Fitting a nanobody to the helices and loops of SdhE

How can one binder satisfy nonpolar side chains, acidic groups and exposed backbone all at once? That is the problem at this site on SdhE, an FAD assembly factor from Gammaproteobacteria. Nonpolar surface favors burial, while polar groups need new partners when they give up water. All structures and binding outcomes here are computational estimates, and none has been measured.

The target sequence is: MSADADAELRRLRWRCRRGMRELDQLLLRYLDRCWAAADDAERSVFLRLLDSEDDRLWRWFMGREAPQDAQLAGLVARVLDLPP

The starting nanobody is: EVQLVESGGGLVQAGGSLRLSCAASGFISGNLRFTWYRQAPGKEREWVAAIYPGGSISYADSVKGRFTISRDNSKNTVYLQMNSLKPEDTAVYYCNVGDYPGGFIIEKYWGQGTQVTVSS

This is the structural model for those sequences.
């Protein structure tokens, strides 16, 4: 893994920390397990997910509603369905 | 013990229809999120559709307008009605159930899958 990729991962880890333990754990679990193998399209969707407001992320990851955007909905489902 | 029983797969000609079922039992709560995934040979597992405890539904763009997810809460069963099937829909279809026992922590369970084959 290149030095540029390591710096990117460190920045992404910072963005995953929303100050809500359970949400942070779910986002970081995706980053640790899926990011390296994800293609550019999926990575772009994850970046869009990280740009979402914390209240919206809570509703999605608490299972109260699905994102309206299909790509975000699929990624949220994948994150939720990862093993602990 | 939680159990998931998937059924309804099979061989169908392009343009045809199939209805998949996933029956869930043994859950602690009634707040279930059902998700359908599929995996074609040599490909990664792909999300297809989800139905949330509050009734919110979402679909992958590739199936929107052709597939319909629905649930029967009295039987804890989810259905995937697949219409206008294409050869690219050929895959093993998996049911995933998320159980929300009073909070954010999700207990998740997977079925063994049901094969769908769409011939041209």
């Amino acid at each position: 893994m290149s030095a540029d990729a390591d710096a990117e991962l460190r920045r992404l880890r910072w963005r995953c920390r929303r100050g809500m333990r359970e949400l942070d754990q779910l986002l970081l679990r995706y980053l640790d397990r899926c990011w390296a193998a994800a293609d550019d399209a999926e990575r772009s969707v994850f970046l869009r997910l990280l740009d979402s407001e914390d209240d919206r992320l809570w509703r999605w990851f608490m299972g109260r509603e699905a994102p309206q955007d299909a790509q975000l909905a699929g990624l949220v489902a994948r994150v939720l369905d990862l093993p602990p | 013990e939680v159990q998931l029983v998937e059924s309804g797969g099979g061989l169908v000609q392009a343009g045809g229809s199939l209805r998949l079922s996933c029956a869930a039992s043994g859950f602690i709560s009634g707040n279930l999120r059902f998700t359908w995934y599929r995996q074609a040979p040599g490909k990664e597992r792909e999300w297809v559709a989800a139905i949330y405890p509050g009734g919110s539904i979402s679909y992958a763009d590739s199936v929107k307008g052709r597939f319909t997810i629905s649930r029967d809460n009295s039987k804890n069963t989810v259905y995937l009605q697949m219409n206008s099937l294409k050869p690219e829909d050929t895959a093993v279809y998996y049911c995933n159930v998320g159980d929300y026992p009073g909070g954010f922590i999700i207990e998740k369970y997977w079925g063994q899958g049901t094969q769908v084959t769409v011939s041209s």

Numbering is sequential along each chain, rather than by an antibody scheme. Every swap is in the binder. Each trial is compared with the working design, the best so far, and its swaps carry forward only if it improves on that design.

1. Binder R33, in CDR1, rests against target L80 and forms a salt bridge with D81. CDR2's S56 contacts target E65, and CDR3's G103 grazes M62. Is the R33→I/S56→R/G103→R variant a weaker or stronger partner for the target? Weaker, the prediction suggests, with no reliable binding arrangement. Isoleucine cannot keep the salt bridge and two arginines add bulk, but the three effects cannot be separated.

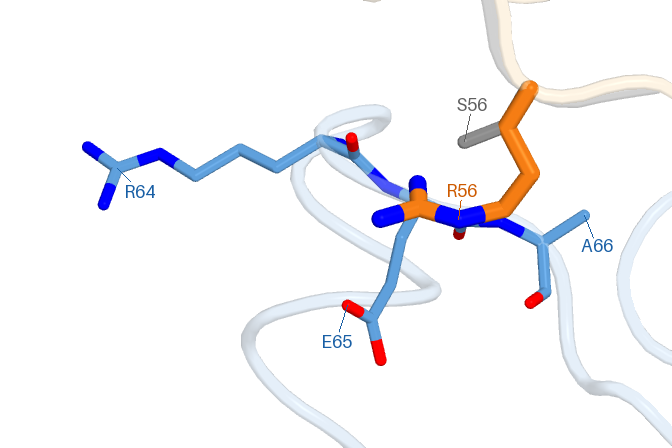
S56→R laid onto the earlier pose near target R64, E65 and A66, with the old side chain gray, the new one orange and target residues blue. The close-ups each come from a single predicted structure, whose polar contacts are dashed; the text counts only contacts that most of the models share.

2. Binder R33 still pairs with target D81, which CDR3's N96 brushes, while CDR3's Y100 lies against target M62 and G63. Is binding impaired by R33→S/N96→G/Y100→F? Yes, it is predicted to be impaired, and the complex is uncertain. Losing a charge, an amide and a hydroxyl together may leave too few polar partners. The starting sequence remains the working design.

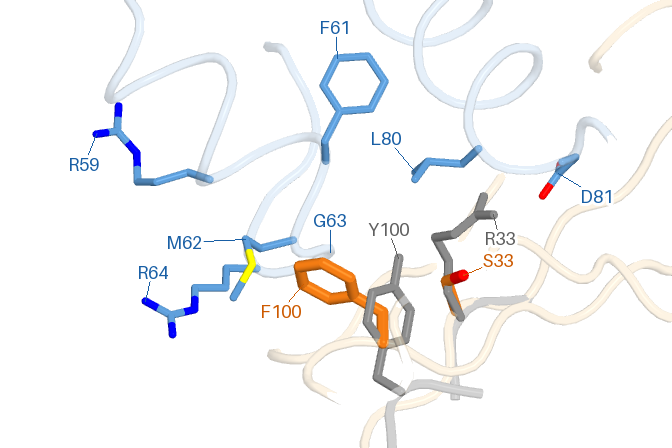
Y100→F and R33→S on the earlier pose, with target F61 to R64, L80 and D81.

3. In the binder's CDR3, Y100 covers target M62 and G63, G103 skims M62, and F104 nestles among E22, L23, L26, W58, F61 and M62. What does Y100→H/G103→D/F104→V do to binding? It weakens predicted binding, leaving no dependable placement. Shrinking two aromatic residues plausibly sacrifices buried surface, though the added charge could also matter.

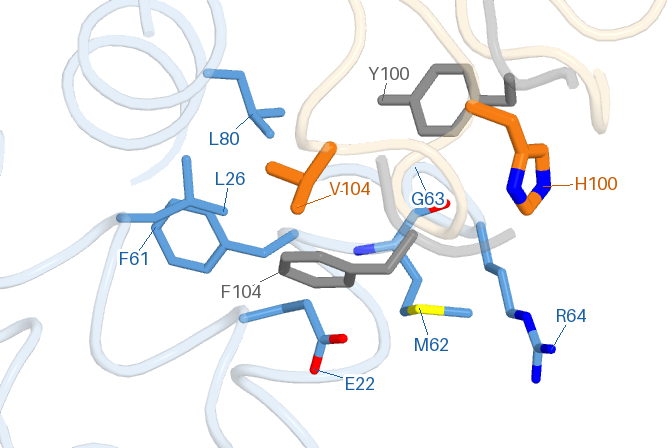
F104→V and Y100→H on the earlier pose, with target E22, L26, F61 and M62.

4. Binder P53, in CDR2, makes only glancing contact with target G63. Is P53→I an upgrade? Yes, a large predicted upgrade, and it joins the working design. I53 lies against G63, and their backbones hydrogen-bond. Binder G54 gains a backbone bond to target R64, which binder Y52 now touches. Isoleucine probably helps by combining a nonpolar side chain with the backbone NH that proline lacks. The gain comes despite three lost binder contacts: R33's salt bridge to target D81, S56's contact with E65 and F104's with L26.

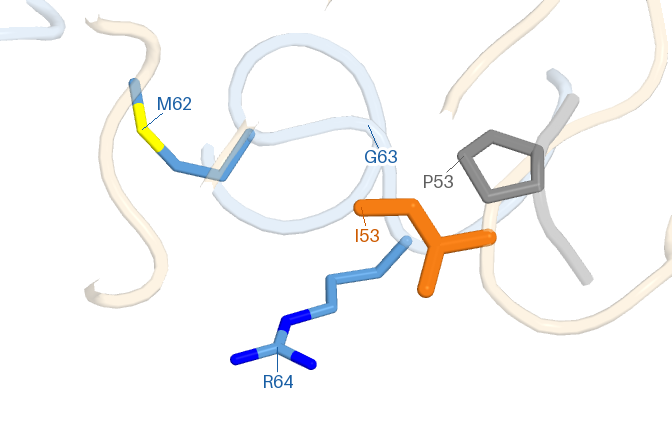
P53→I beside target M62, G63 and R64.

5. Binder R33 now just leans on target L80, CDR2's G54 bonds to the R64 backbone, and CDR3's G98 has no lasting contact. Is the R33→L/G54→D/G98→K variant a weaker or stronger partner? Much stronger, by prediction, so all three swaps carry forward. K98 lies along target L80 and forms a salt bridge with D81, while L33 only brushes G63 and L80. D54 keeps the backbone bond and contacts target R64 and E65, although E65 shares its negative charge. Binder Y52 trades target R64 for P67, and binder Y100 reaches F61. The new salt bridge is an attractive explanation, but no swap can claim the credit alone.

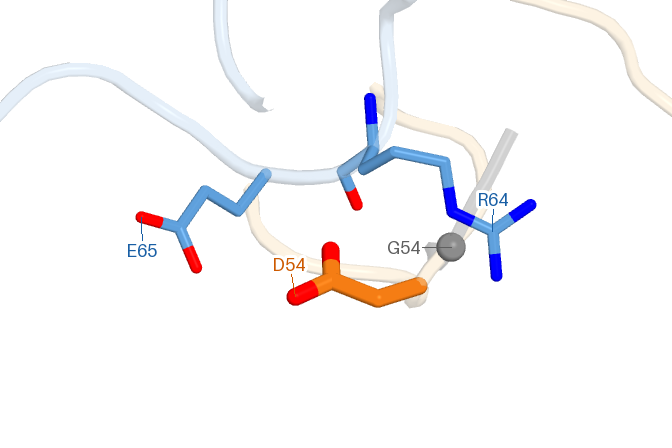
G54→D beside target R64 and E65.

6. In the binder's CDR2, Y52 spans target G63, E65, A66 and P67, and Y59 grazes A70. CDR3's K108 hydrogen-bonds to the backbone of target L80 and L82. Is binding impaired by Y52→R/Y59→F/K108→H? Yes, severely in the prediction, which yields no trustworthy complex. Arginine may fit the loop less well than a ring does, and histidine may lack lysine's reach.

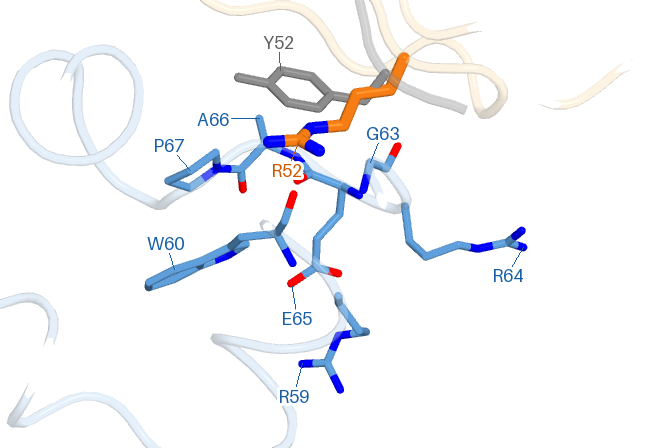
Y52→R on the earlier pose, with target G63 to P67.

7. Binder Y100 now covers target F61, M62 and G63 and hydrogen-bonds to the F61 backbone. What does Y100→K do to binding? It greatly weakens modelled binding. K100 keeps only M62, and extra contacts from binder K98 and K108 to target D81 do not compensate. This largely nonpolar patch seems to suit tyrosine's broad ring and hydroxyl better than a flexible, charged chain.

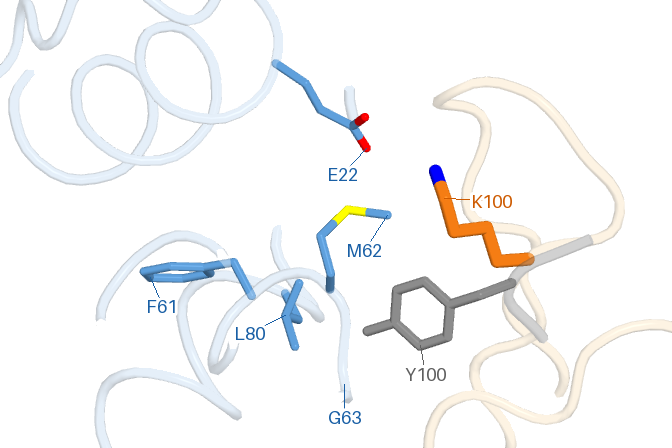
Y100→K with target E22, F61, M62, G63 and L80.

8. Binder L33 lightly touches target G63 and L80, K98 contacts L80 and pairs with D81, and K108 bonds to the L80 and L82 backbone. Is L33→I/K98→L/K108→Y an upgrade? No, a steep predicted downgrade, without a convincing docked structure. Removing both lysines probably deprives D81 and the nearby backbone of polar partners, though neither loss is tested alone.

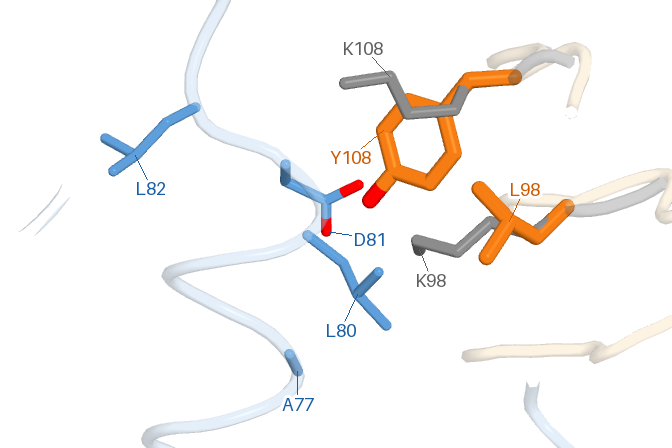
K108→Y and K98→L on the earlier pose, with target A77, L80, D81 and L82.

9. Binder I53 rests on target G63 and R64 and shares a backbone hydrogen bond with G63. Is the I53→P variant a weaker or stronger partner? Far weaker, the model suggests. The nanobody docks differently, with P53 against target W14. Even with the swaps from trial 5 present, proline appears unable to support the pairing with the target loop, consistent with its missing NH.

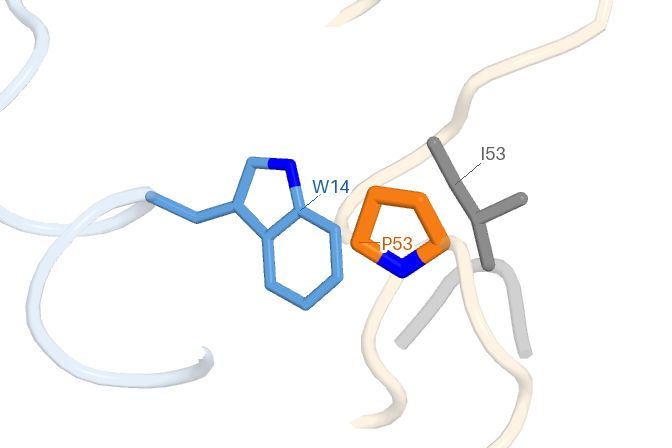
I53→P beside target W14, with the old binder laid onto the new pose.

10. Binder S56 now hydrogen-bonds to the backbone of target A66. Is binding impaired by S56→W? Yes, heavily impaired in the calculation, and no placement is credible. A small hydroxyl can approach backbone closely, whereas tryptophan likely forfeits that bond and crowds the loop.

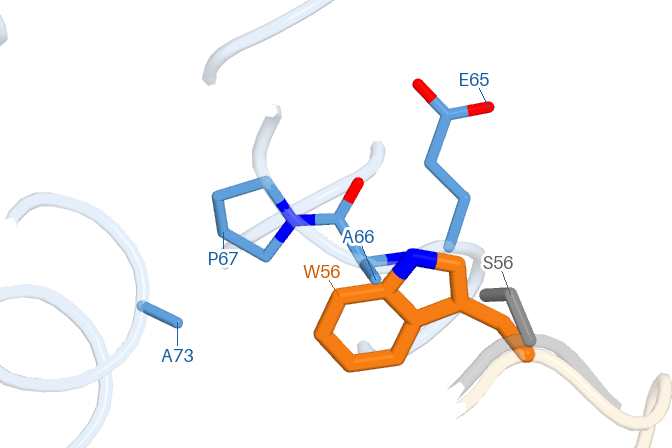
S56→W on the earlier pose, with target E65, A66, P67 and A73.

11. Binder Y52 lies across the target's G63 to P67 loop, Y100 covers F61 to G63, and CDR3's I106 skims F61, M62 and L80. What does Y52→S/Y100→L/I106→T do to binding? It sharply weakens predicted binding. S52 retains only target E65, L100 only M62, and T106 nothing steady. Binder D54 also loses its backbone bond to target R64. Smaller side chains probably leave too much surface uncovered, despite binder I105 gaining contact with target L80.

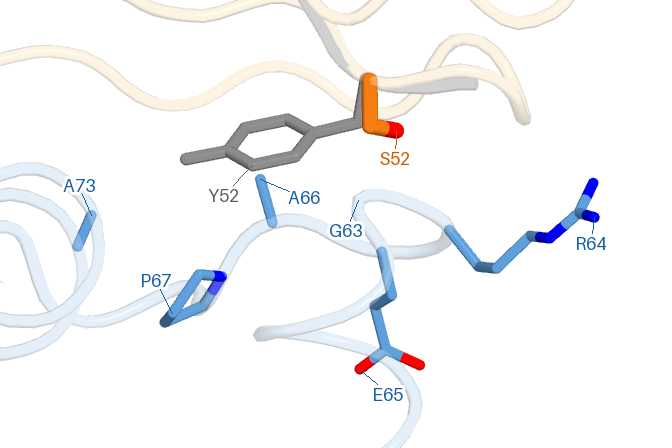
Y52→S with target G63 to P67 and A73.

12. Binder Y52 covers that same loop, CDR2's I57 just reaches target A66, and K108 bonds to the L80 and L82 backbone. Is Y52→H/I57→V/K108→Y an upgrade? No, a major computed downgrade, with the binding geometry unresolved. The smaller ring at 52 and the lost amine at 108 are both plausible causes.

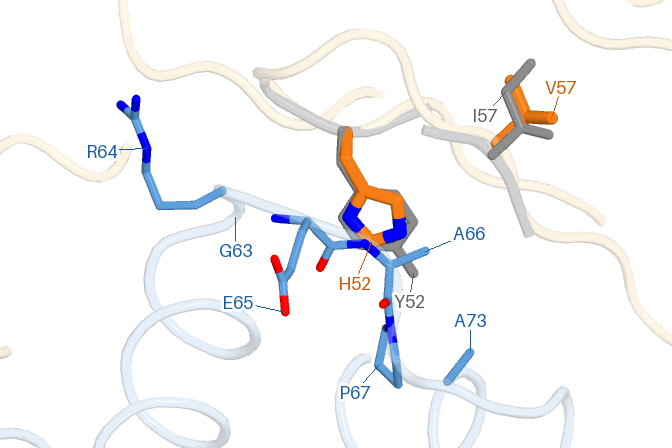
Y52→H and I57→V on the earlier pose, with target G63 to P67 and A73.

13. Binder I28, in CDR1, has no persistent contact, while I53 bonds to the target's G63 backbone and K98 pairs with D81. Is the I28→T/I53→P/K98→L variant a weaker or stronger partner? It is expected to be much weaker, and no well-defined complex emerges. Proline alone is costly in trial 9, so this result says little about the other two swaps.

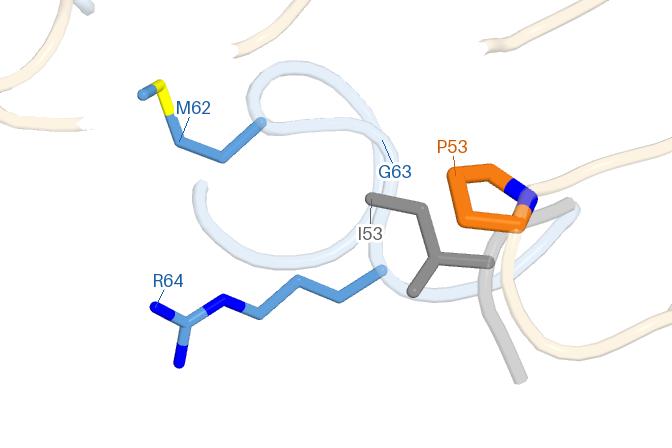
I53→P with target M62, G63 and R64.

14. Binder Y52 spans the target loop, F104 now sits against target E22 and W58, and K108 bonds to the L80 and L82 backbone. Is binding impaired by Y52→T/F104→R/K108→M? Yes, the predicted damage is large. T52 keeps only target G63 and E65, R104 merely grazes E22, and M108 touches D81 without lysine's hydrogen bonds. Binder D54 again loses its bond to target R64. Arginine's opposite charge to E22 apparently cannot offset these combined losses.

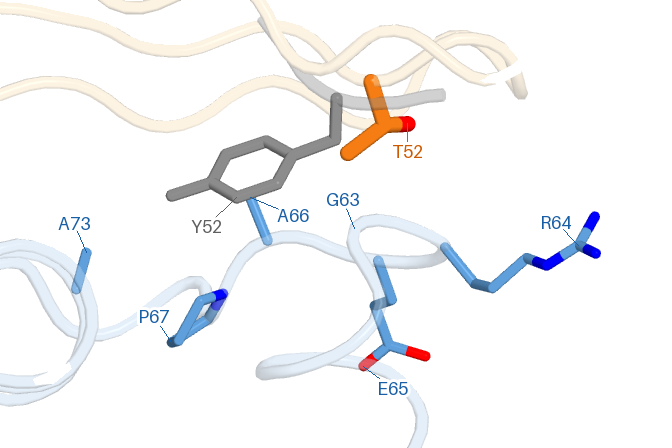
Y52→T with target G63 to P67 and A73.

15. Binder I53 contacts target G63 and R64, bonding to G63 through its backbone. What does I53→R do to binding? It weakens modelled binding drastically, and the nanobody finds no reliable position. Arginine has a backbone NH, so that group alone is not enough. Its long, positive side chain may fit poorly or repel target R64.

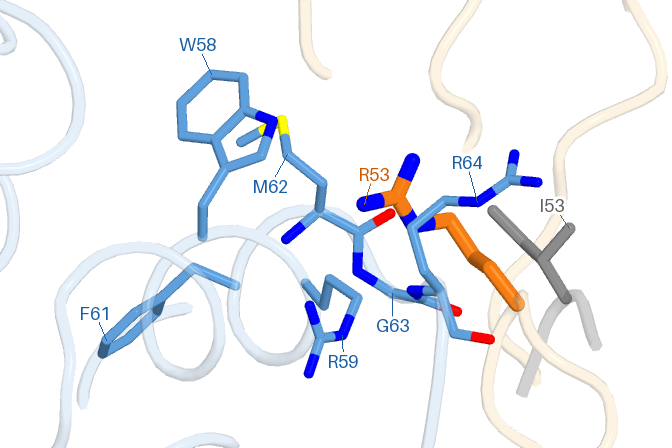
I53→R on the earlier pose, with target W58, R59 and F61 to R64.

16. Binder Y52 touches target G63, E65, A66 and P67. Is Y52→N an upgrade? No, it is predicted to be a large downgrade. N52 holds only G63, and binder D54 loses its backbone bond to target R64, as it does with serine or threonine at 52. This single swap suggests that tyrosine both covers the loop and steadies the neighboring backbone pairing.

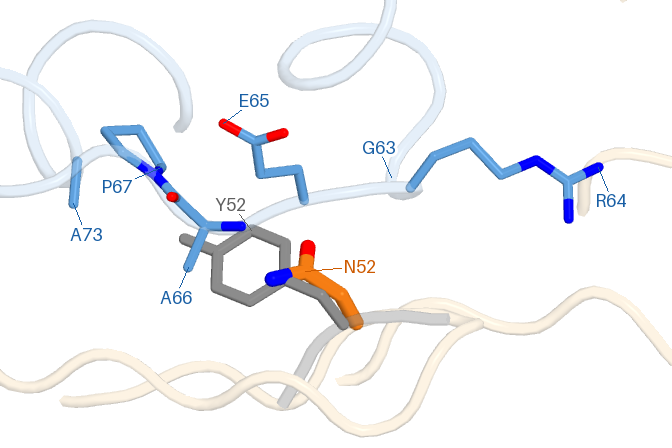
Y52→N with target G63 to P67 and A73.

The best design overall comes from trial 5 and carries R33→L/P53→I/G54→D/G98→K. Its modelled interface is confident, and its predicted binding is far better than that of the start.

Its sequence is: EVQLVESGGGLVQAGGSLRLSCAASGFISGNLLFTWYRQAPGKEREWVAAIYIDGSISYADSVKGRFTISRDNSKNTVYLQMNSLKPEDTAVYYCNVKDYPGGFIIEKYWGQGTQVTVSS

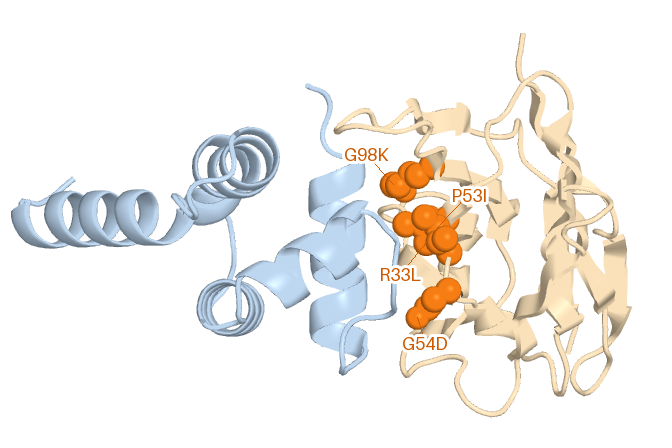
The whole final complex, with the target pale blue, the binder pale orange and side chains that differ from the start as orange spheres.

What does this target want from a binder? Along its G63 to P67 loop, the predictions favor backbone pairing through binder positions 53 and 54, supported by a broad tyrosine at 52, a nonpolar isoleucine at 53 and a small serine at 56. They favor tyrosine at 100 over target F61 to G63, and the best design keeps aromatic F104 against target E22 and W58.

Around target L80 to L82, they favor binder lysines at 98 for the salt bridge and 108 for backbone bonds, although these positions and 104 are varied only in combination. The binder's framework adds contacts that no trial tests: Y37 and W110 with target D81, W47 with A73, G74 and A77, and D61 with Q71.

The clearest things to avoid, judging by single-swap predictions, are proline or arginine at binder position 53, asparagine at 52, tryptophan at 56 and lysine at 100.